# Interface mutations in a minibinder against a Bacillales ABC transporter ATP-binding protein

Target sequence: MNVLEVEQLRIWQAAGGQALVSGSSFAVKQGQCVAIVGESGSGKSLTCKAIMRLNGRSLRQSGRILLGDVDLGELPLQDMRRYRGKRLCMIMQNGMSAFDPSQSVGAFLQSVLQVHYDWPRSQMQESLAVALLSVGLREPLAVLRRYPHELSGGMLQRLMIALAIVLEPDVIIADEPTTALDAVTAYEVVEQFVQLRERAGGAMIFVSHDLGVVRRLADEILVMKDGEIVERGDTKHIFSAARHPYTRYLVSSKEELSRHYTQLMGGRTDAQG

Starting binder sequence (72 residues): PSLSEFFIKGGYLLEEDYEQMTREEFFKEINEKKEKAAKLGLSKENKEKVNKVFDQYKKDGKEWYDELEAEQ

Co-folded model of the target and the binder:
């Protein structure tokens, strides 16, 4: 059953009318991870932001974006507050820019939860502590008292995953969430996304230019080029039998790194896919 | 409202709340947060990381208010 449906999504510049996304249609089912891949400028991040209605004032969009039976595009923009964070959770590129550097990470995360929950502060802290343990952060109360600059990028990303666990969203949108991390840390964070997908019912959109990460996580891949979905298919088909020249280019460009990435992910190098 | 504005820049992107804040109020709040962070006893390297975050927030705010005023 479809949790999210995107129909004929178009995105263009308000000034001059230049098309940036030309009419994209796709769906995400309960328990499914759909990846969007492509080079910089292909439209993948714009698509995620359009679902959240977070593209800037210089952009316009049209099309239908259904979360269950609700068309998000028809909502007054102020009503999107009820959806952002709670129903639609976006996890962006890791780093201090996702946090308020003047607050402890615990204070910041509680402020987000207060938008969505009427819990006492002690309940919010306990829920965060349990979630932090589940993403592998020992001594969660000590971690929550720290400031963003005292934590690694990998720890900051695990905090955002823990927040998503507490919020229990219908859909998780992860936009380049490991791009700023070294390879070992990125591998560890990808494993937390695998667990998050299974725990939260699995409806996820994962945007990345790293096909090794996508191979580990995604059930279906949408390949975007110049604002269009040029190919789609299940993950095995895309990696073994891609038909579009651009898709083949992306897969072959990854060949020299695929053995290294498989070693980091702890998998075997299997030719049968 | 001030928490909602920070959410826009802190990863939750609640941009509509900026419409209730003037350009001057936004930059005053960002500078106040920057001064609060400076009191945390930051190393030279961490000070640079923190300042980079606030510089990005200022850049994003400038672009947003410039676009809002251009739509007048």
């Amino acid at each position: 059953m479809n949790v999210l449906e995107v129909e004929q999504l178009r995105i263009w510049q308000a000034a001059g009318g230049q098309a940036l996304v030309s009419g994209s249609s796709f769906a995400v089912k309960q328990g499914q991870c759909v990846a969007i891949v492509g080079e910089s400028g292909s439209g993948k991040s714009l698509t995620c932001k359009a679902i959240m209605r977070l593209n800037g004032r210089s952009l316009r969009q049209s099309g239908r974006i259904l979360l269950g039976d609700v068309d998000l595009g028809e909502l007054p923009l102020q009503d999107m507050r009820r959806y952002r964070g709670k129903r639609l959770c976006m996890i962006m590129q890791n780093g201090m820019s996702a946090f308020d550097p003047s607050q402890s990470v615990g204070a910041f995360l509680q402020s987000v939860l207060q938008v969505h929950y009427d819990w006492p502060r002690s309940q919010m802290q306990e829920s965060l502590a349990v979630a932090l343990l589940s993403v592998g952060l020992r001594e969660p109360l000590a971690v929550l008292r720290r400031y963003p600059h005292e934590l690694s990028g990998g720890m900051l990303q695990r905090l955002m995953i823990a927040l998503a666990i507490v919020l229990e969203p219908d859909v998780i949108i992860a936009d380049e969430p490991t791009t700023a991390l070294d390879a070992v840390t990125a591998y560890e964070v990808v494993e937390q996304f695998v667990q998050l997908r299974e725990r939260a019912g699995g409806a996820m959109i994962f945007v990345s230019h790293d096909l090794g990460v996508v191979r580990r996580l995604a059930d279906e891949i949408l390949v975007m080029k110049d604002g269009e979905i040029v190919e789609r298919g299940d993950t095995k088909h895309i990696f073994s039998a891609a038909r579009h020249p651009y898709t083949r280019y992306l897969v072959s460009s990854k060949e020299e790194l695929s053995r290294h990435y498989t070693q980091l992910m702890g998998g075997r190098t299997d030719a049968q896919g | 409202p001030s928490l909602s504005e920070f959410f826009i820049k802190g990863g939750y992107l609640l941009e509509e709340d900026y419409e209730q804040m003037t350009r001057e109020e936004f930059f005053k709040e960002i500078n106040e947060k920057k001064e609060k962070a400076a009191k945390l006893g930051l190393s030279k390297e961490n000070k640079e990381k923190v300042n980079k975050v606030f510089d990005q927030y200022k850049k994003d705010g400038k672009e947003w208010y410039d676009e809002l005023e251009a739509e007048q």

The site on this ATP-binding protein includes a basic region formed by Arg57, Arg81 and Arg84. It also takes in the target segment from Met96 to Ser102, which offers nonpolar side chains, backbone groups and the acidic Asp100, and a loop bearing Tyr147 and His149. All structures and effects on binding are computed, not measured. Each design is built on and compared with the baseline, the best binder so far.

## The binder's first loop and the helical contacts

The first design combines L14D and K36Y. Binder Leu14, in a loop, rests against target Arg84, and binder Lys36, in helix 3, against target Ser102. The variant gives a large loss of predicted affinity. No reliable pose emerges, so the cause cannot be traced to either mutation.

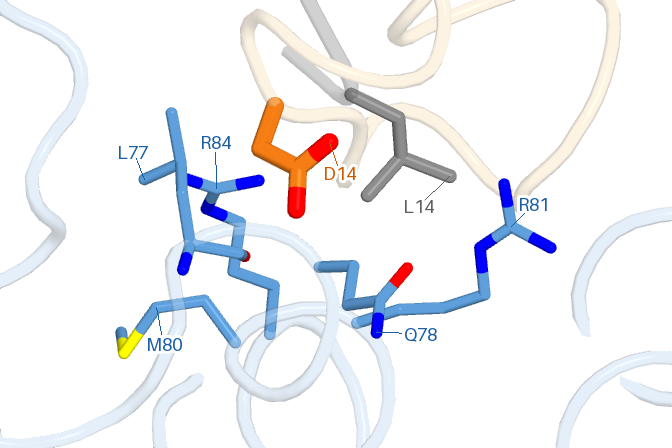
L14D near target Leu77, Arg81 and Arg84, with the old side chain gray, the new one orange and target residues blue. Here and below, any dashes link polar atoms that lie close in one sampled model; only those that persist from model to model count as bonds in the text.

L14M changes the same Arg84 contact, while V53A shortens a helix 4 residue lying against target Met96 and Pro101. Put simply, the pair is predicted to make the binder stick less tightly. Binder Met14 has no stable partner, and Ala53 only grazes target Pro101. The pose shifts, bringing helix 1 onto the target and breaking salt bridges to target Arg57 and Arg81. Reduced nonpolar packing at either mutated position may be responsible.

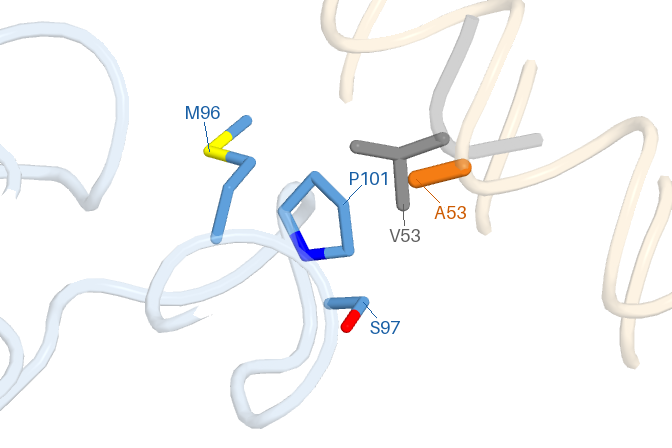
V53A beside target Met96, Ser97 and Pro101.

Consider L3V, at a binder loop residue with no persistent target contact, which tends to leave predicted binding alone. Val3 also lacks a partner, which probably explains the indifference.

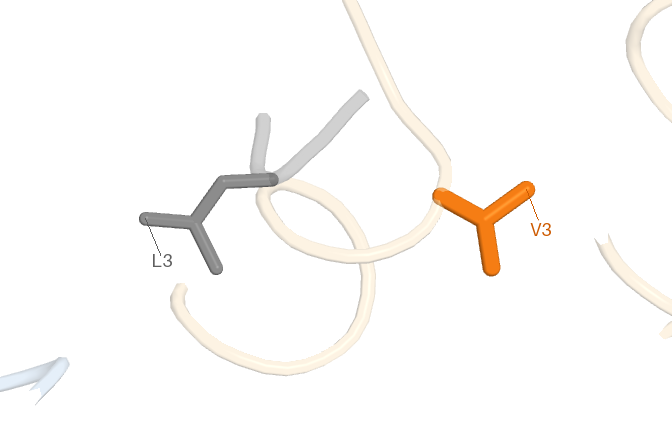
L3V, with no target residue close enough to be drawn.

L13I and L68E alter binder Leu13, which forms a backbone hydrogen bond with target Arg84, and binder Leu68, which brushes target Arg57. Predicted affinity falls steeply. The binder cannot be placed with confidence; β-branching might distort its loop, or the added charge might disturb helix 4.

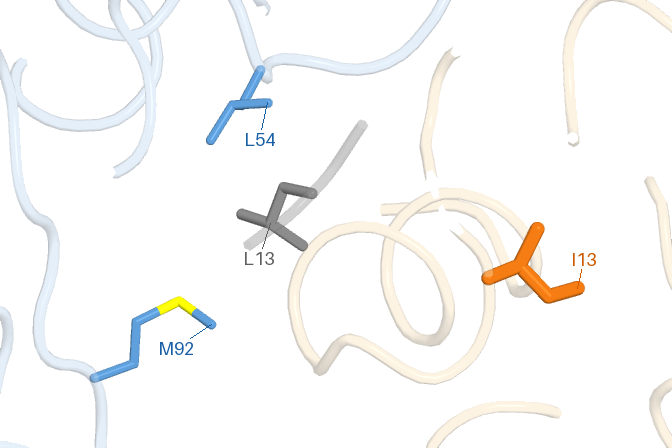
L13I overlaid on the baseline pose, near target Leu54 and Met92.

V53I enlarges the binder valine facing target Met96 and Pro101, and E71V removes a glutamate that forms a salt bridge with target Arg57. This binder is expected to stick far less tightly. It has no dependable pose, leaving crowding at position 53 and loss of the charge pair as possible causes.

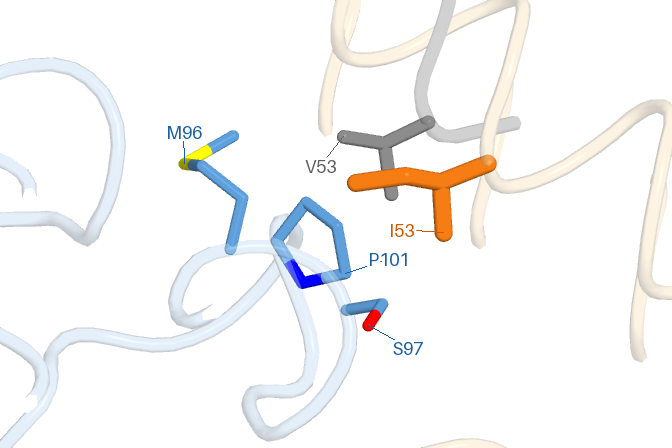
V53I beside target Met96, Ser97 and Pro101.

Consider next Y12R, which replaces a binder loop tyrosine lying on target Gly85 and leaves computed binding about the same. In a shifted pose, Arg12 skims target Leu54 and Gly56. Binder Glu16 gains contact with target Arg81 while binder Glu19 loses its salt bridge to target Arg57, changes that may offset each other.

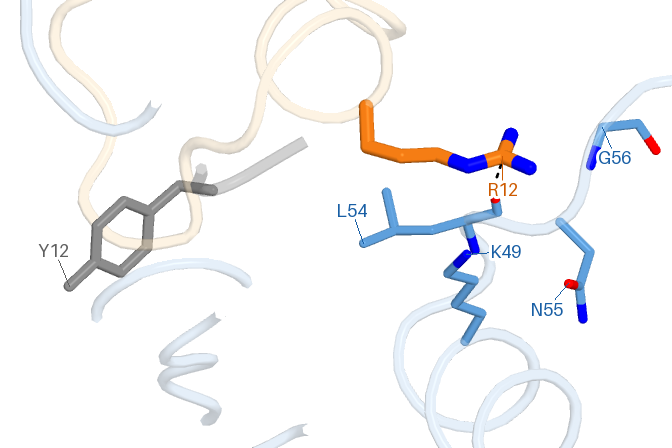
Y12R near target Lys49, Leu54 and Gly56.

Y12K replaces the same tyrosine, together with F6L at a helix 1 residue that lightly touches target Phe108. The result is approximate parity in predicted affinity. The pose moves and neither new side chain holds a contact, suggesting that neither ring is essential.

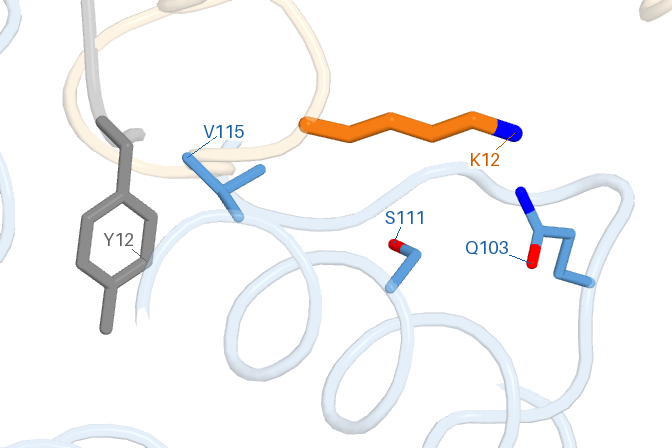
Y12K with target Gln103, Ser111 and Val115.

Y12Q puts a neutral amide in place of the ring on target Gly85. In short, the modelled binder sticks much as before. Gln12 grazes target Leu54 and Met92, the pose shifts, and binder Asp17 loses its salt bridge to target Arg81. Position 12 appears to tolerate varied polar side chains.

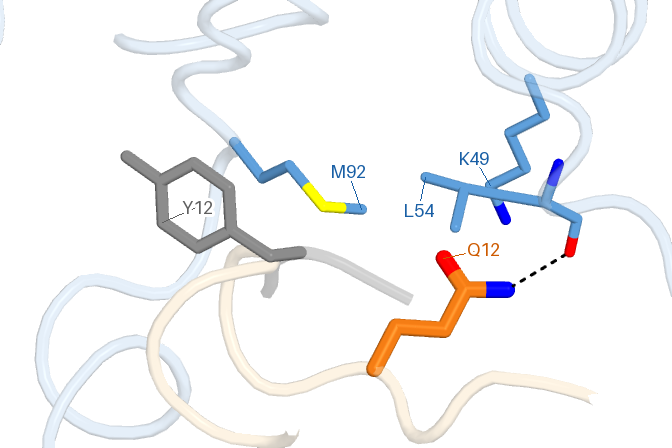
Y12Q near target Lys49, Leu54 and Met92.

## Around target Ser97, Asp100 and His149

The baseline is still the starting binder, whose Lys33 forms a salt bridge with target Asp100 and whose Leu40 lies against target Tyr147 and His149. Consider K33S with L40V, which greatly worsens predicted binding. No trustworthy pose results. Serine cannot supply the charge and valine has less reach than leucine, so either could remove an important anchor.

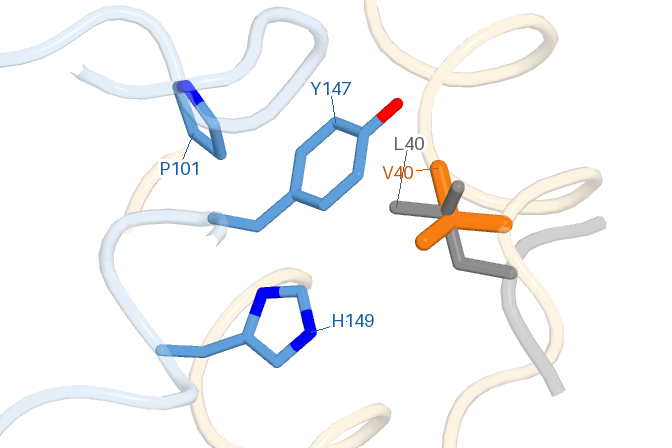
L40V beside target Pro101, Tyr147 and His149.

S4N changes a helix 1 serine with no stable contact, and Y57R replaces a helix 4 tyrosine hydrogen-bonded to the backbone of target Ser97 and Phe99. The variant gives a gain in predicted affinity and becomes the baseline. Binder Asn4 hydrogen-bonds to target Gln103, and binder Arg57 retains the Ser97 bond. As the pose shifts, binder Lys9 meets target Arg84 and binder Tyr12 meets target Lys49 and Met92, while binder Glu19 loses its salt bridge. Fuller engagement of helix 1 may explain the gain, although neither mutation can be credited alone.

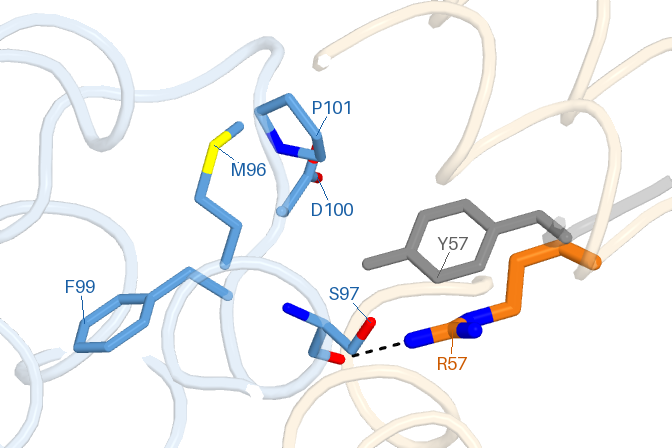
Y57R beside target Met96, Ser97, Phe99 and Asp100.

R57Q then replaces the binder arginine bonded to the backbone of target Ser97. Put simply, it is predicted to loosen the binder's hold, so arginine stays. Gln57 makes no lasting contact; in the altered pose, binder Val50 reaches target His149 and binder Glu15 leaves target Leu77. Tyrosine and arginine both reach the target backbone, and glutamine is probably too short.

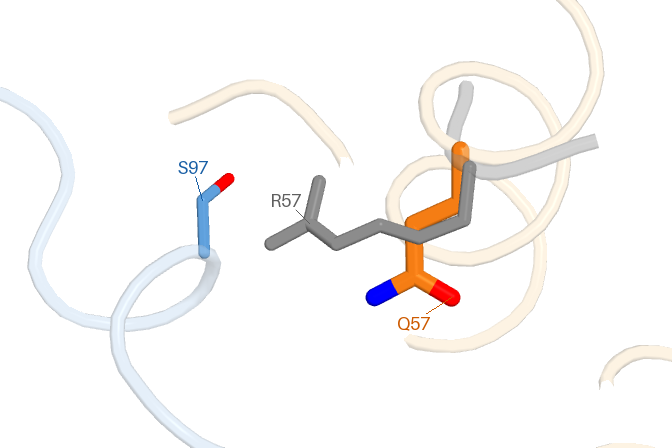
R57Q beside target Ser97.

Binder Asn46 sits against target His149, and binder Leu68 just reaches target Arg57. Consider N46D with L68Y, a helix 4 pair that improves computed binding and is carried forward. Both new residues keep the same partners, and the contact between binder Glu15 and target Leu77 is lost, so the contacts do not explain the gain. A carboxylate may suit the neighboring histidine, but that effect is not isolated.

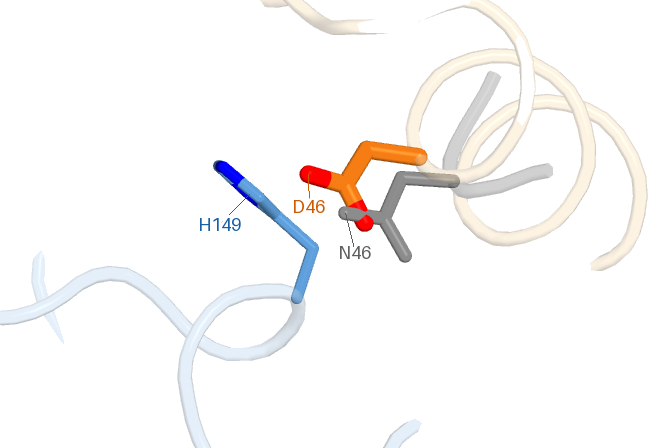
N46D beside target His149.

## Binder helix 1 and the surface around target Leu54

F7Y adds a hydroxyl to a binder ring nestled against target Phe99, Asp100 and Phe108. Alongside it, Y12K removes a tyrosine that now hydrogen-bonds to target Lys49 and touches target Leu54 and Met92. Predicted affinity is roughly unchanged, and the baseline stands. Tyr7 instead meets target Val112 and bonds to the backbone of target Gly85. This may compensate for Lys12 finding no partner and for contacts lost by binder Ile8 and Lys9.

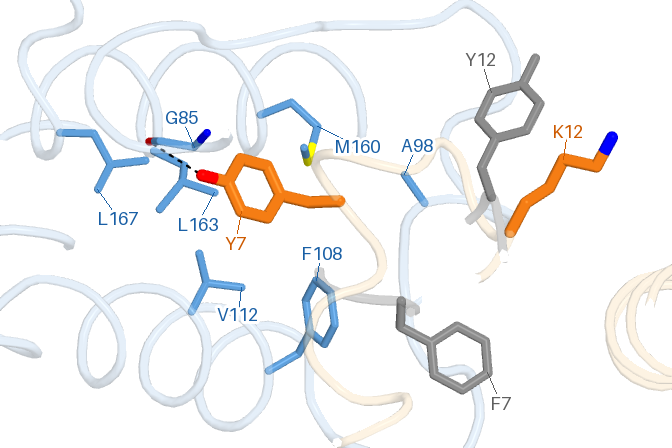
F7Y and Y12K with target Gly85, Ala98, Phe108 and Val112.

The next design repeats F7Y, at the same well-packed ring, with P1M at a terminal proline that skims target Arg81. The binder is expected to stick about as before, and neither mutation is kept. Met1 touches Arg81 just as lightly, while Tyr7 has no stable contact. The contacts do not explain why losing the ring's packing costs so little.

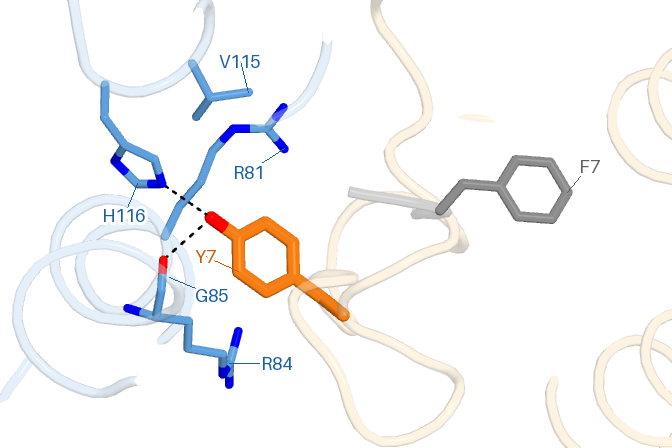
F7Y with target Arg81, Arg84, Gly85 and Val115.

Binder Lys9 lies against target Arg84, its positive charge close to both that arginine and target Arg81. Consider K9F, which improves predicted binding and joins the baseline. Phe9 contacts target Met52, Leu54 and Arg84, and binder Ile8 gains target Phe108, although binder Tyr12 leaves target Lys49 and binder Leu14 leaves target Leu54. The ring probably helps by relieving charge repulsion and covering a nonpolar patch.

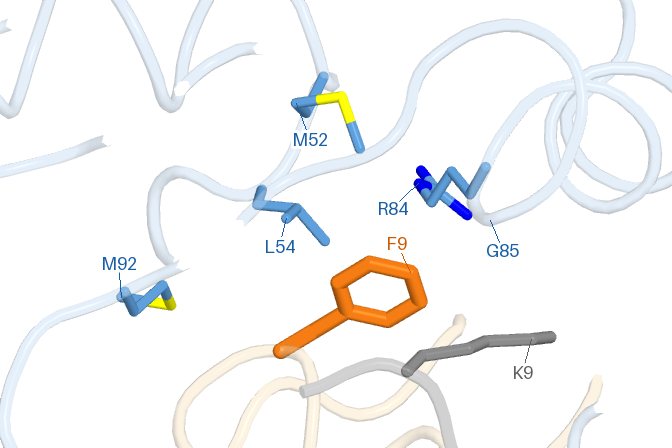
K9F beside target Met52, Leu54 and Arg84.

Y12W enlarges the binder ring on target Leu54, and E67Y replaces a helix 4 glutamate resting on target Arg57. The variant shows a loss of predicted affinity and is set aside. Trp12 adds target Lys49 and Tyr67 adds target Ser58, each keeping its old partner, so the contacts do not account for the loss. Excess bulk in the loop or removal of an acid near arginine might contribute.

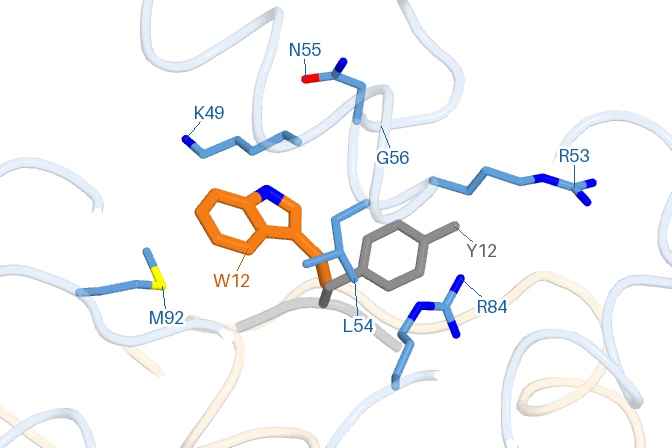
Y12W near target Lys49, Leu54 and Met92.

F9Y adds a hydroxyl to the binder ring facing target Met52, Leu54 and Arg84, while Y12T shrinks the loop residue on Leu54. Put simply, the pair is predicted to make the binder stick more tightly, and both mutations are kept. Tyr9 and Thr12 retain those partners, and binder Ile8 loses contact with target Met160. The contacts offer no clear reason, though a smaller residue at position 12 might let the nearby ring settle better.

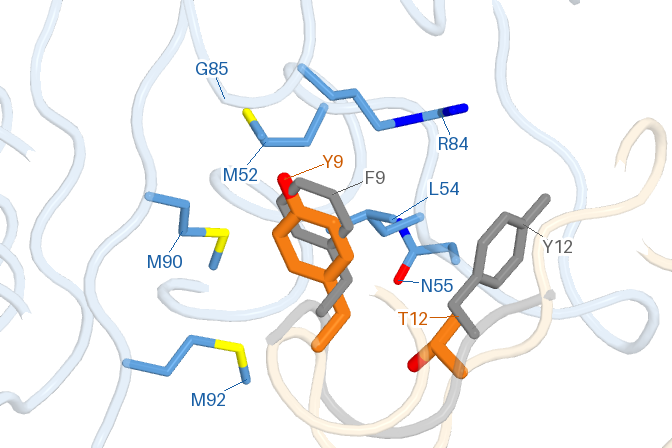
F9Y and Y12T near target Met52, Leu54, Arg84 and Met92.

## The interface as a whole

The best design has this sequence: PSLNEFFIYGGTLLEEDYEQMTREEFFKEINEKKEKAAKLGLSKEDKEKVNKVFDQRKKDGKEWYDEYEAEQ

It differs from the start by S4N, K9Y, Y12T, N46D, Y57R and L68Y. Its predicted binding is far better, and its interface is modelled with confidence.

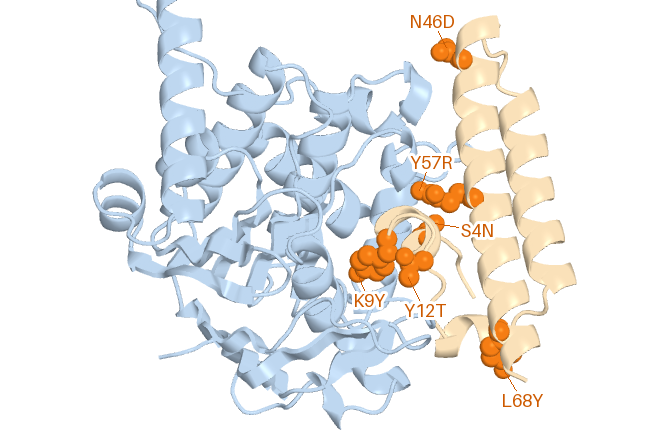
The whole complex, with the target pale blue, the binder pale orange and side chains that differ from the start as orange spheres.

The predictions favor a binder whose helix 1 covers the target's nonpolar surface. The clearest preference is for an aromatic residue over lysine at binder position 9, against target Met52, Leu54 and Arg84. In the best design, binder Asn4, Phe7 and Ile8 also gather around target Phe108, with Asn4 now hydrogen-bonded to target Ser111.

Acidic binder residues meet the target's arginines: Glu5 and Asp17 pair with Arg81, Glu16 with Arg84, and Glu15 and Glu71 with Arg57. Binder Lys33 supplies the opposite charge for target Asp100. The nonpolar binder residues Val50, Val53 and Phe54 cover target Pro101, while binder Leu40, Leu42 and Asp46 line the target's Tyr147 and His149 loop. At binder position 57, the predictions favor a hydrogen-bond donor long enough to reach the backbone of target Ser97. Binder position 12 is permissive, with threonine in the best design.

The predictions argue against lysine at binder position 9, glutamine at 57, and Y12W combined with E67Y. They also suggest caution in changing binder Leu14 or Val53, each altered only in designs that score worse, and Leu13, Lys33, Lys36, Leu40 or Glu71. Those residues are changed only in double mutants, so their individual importance remains uncertain.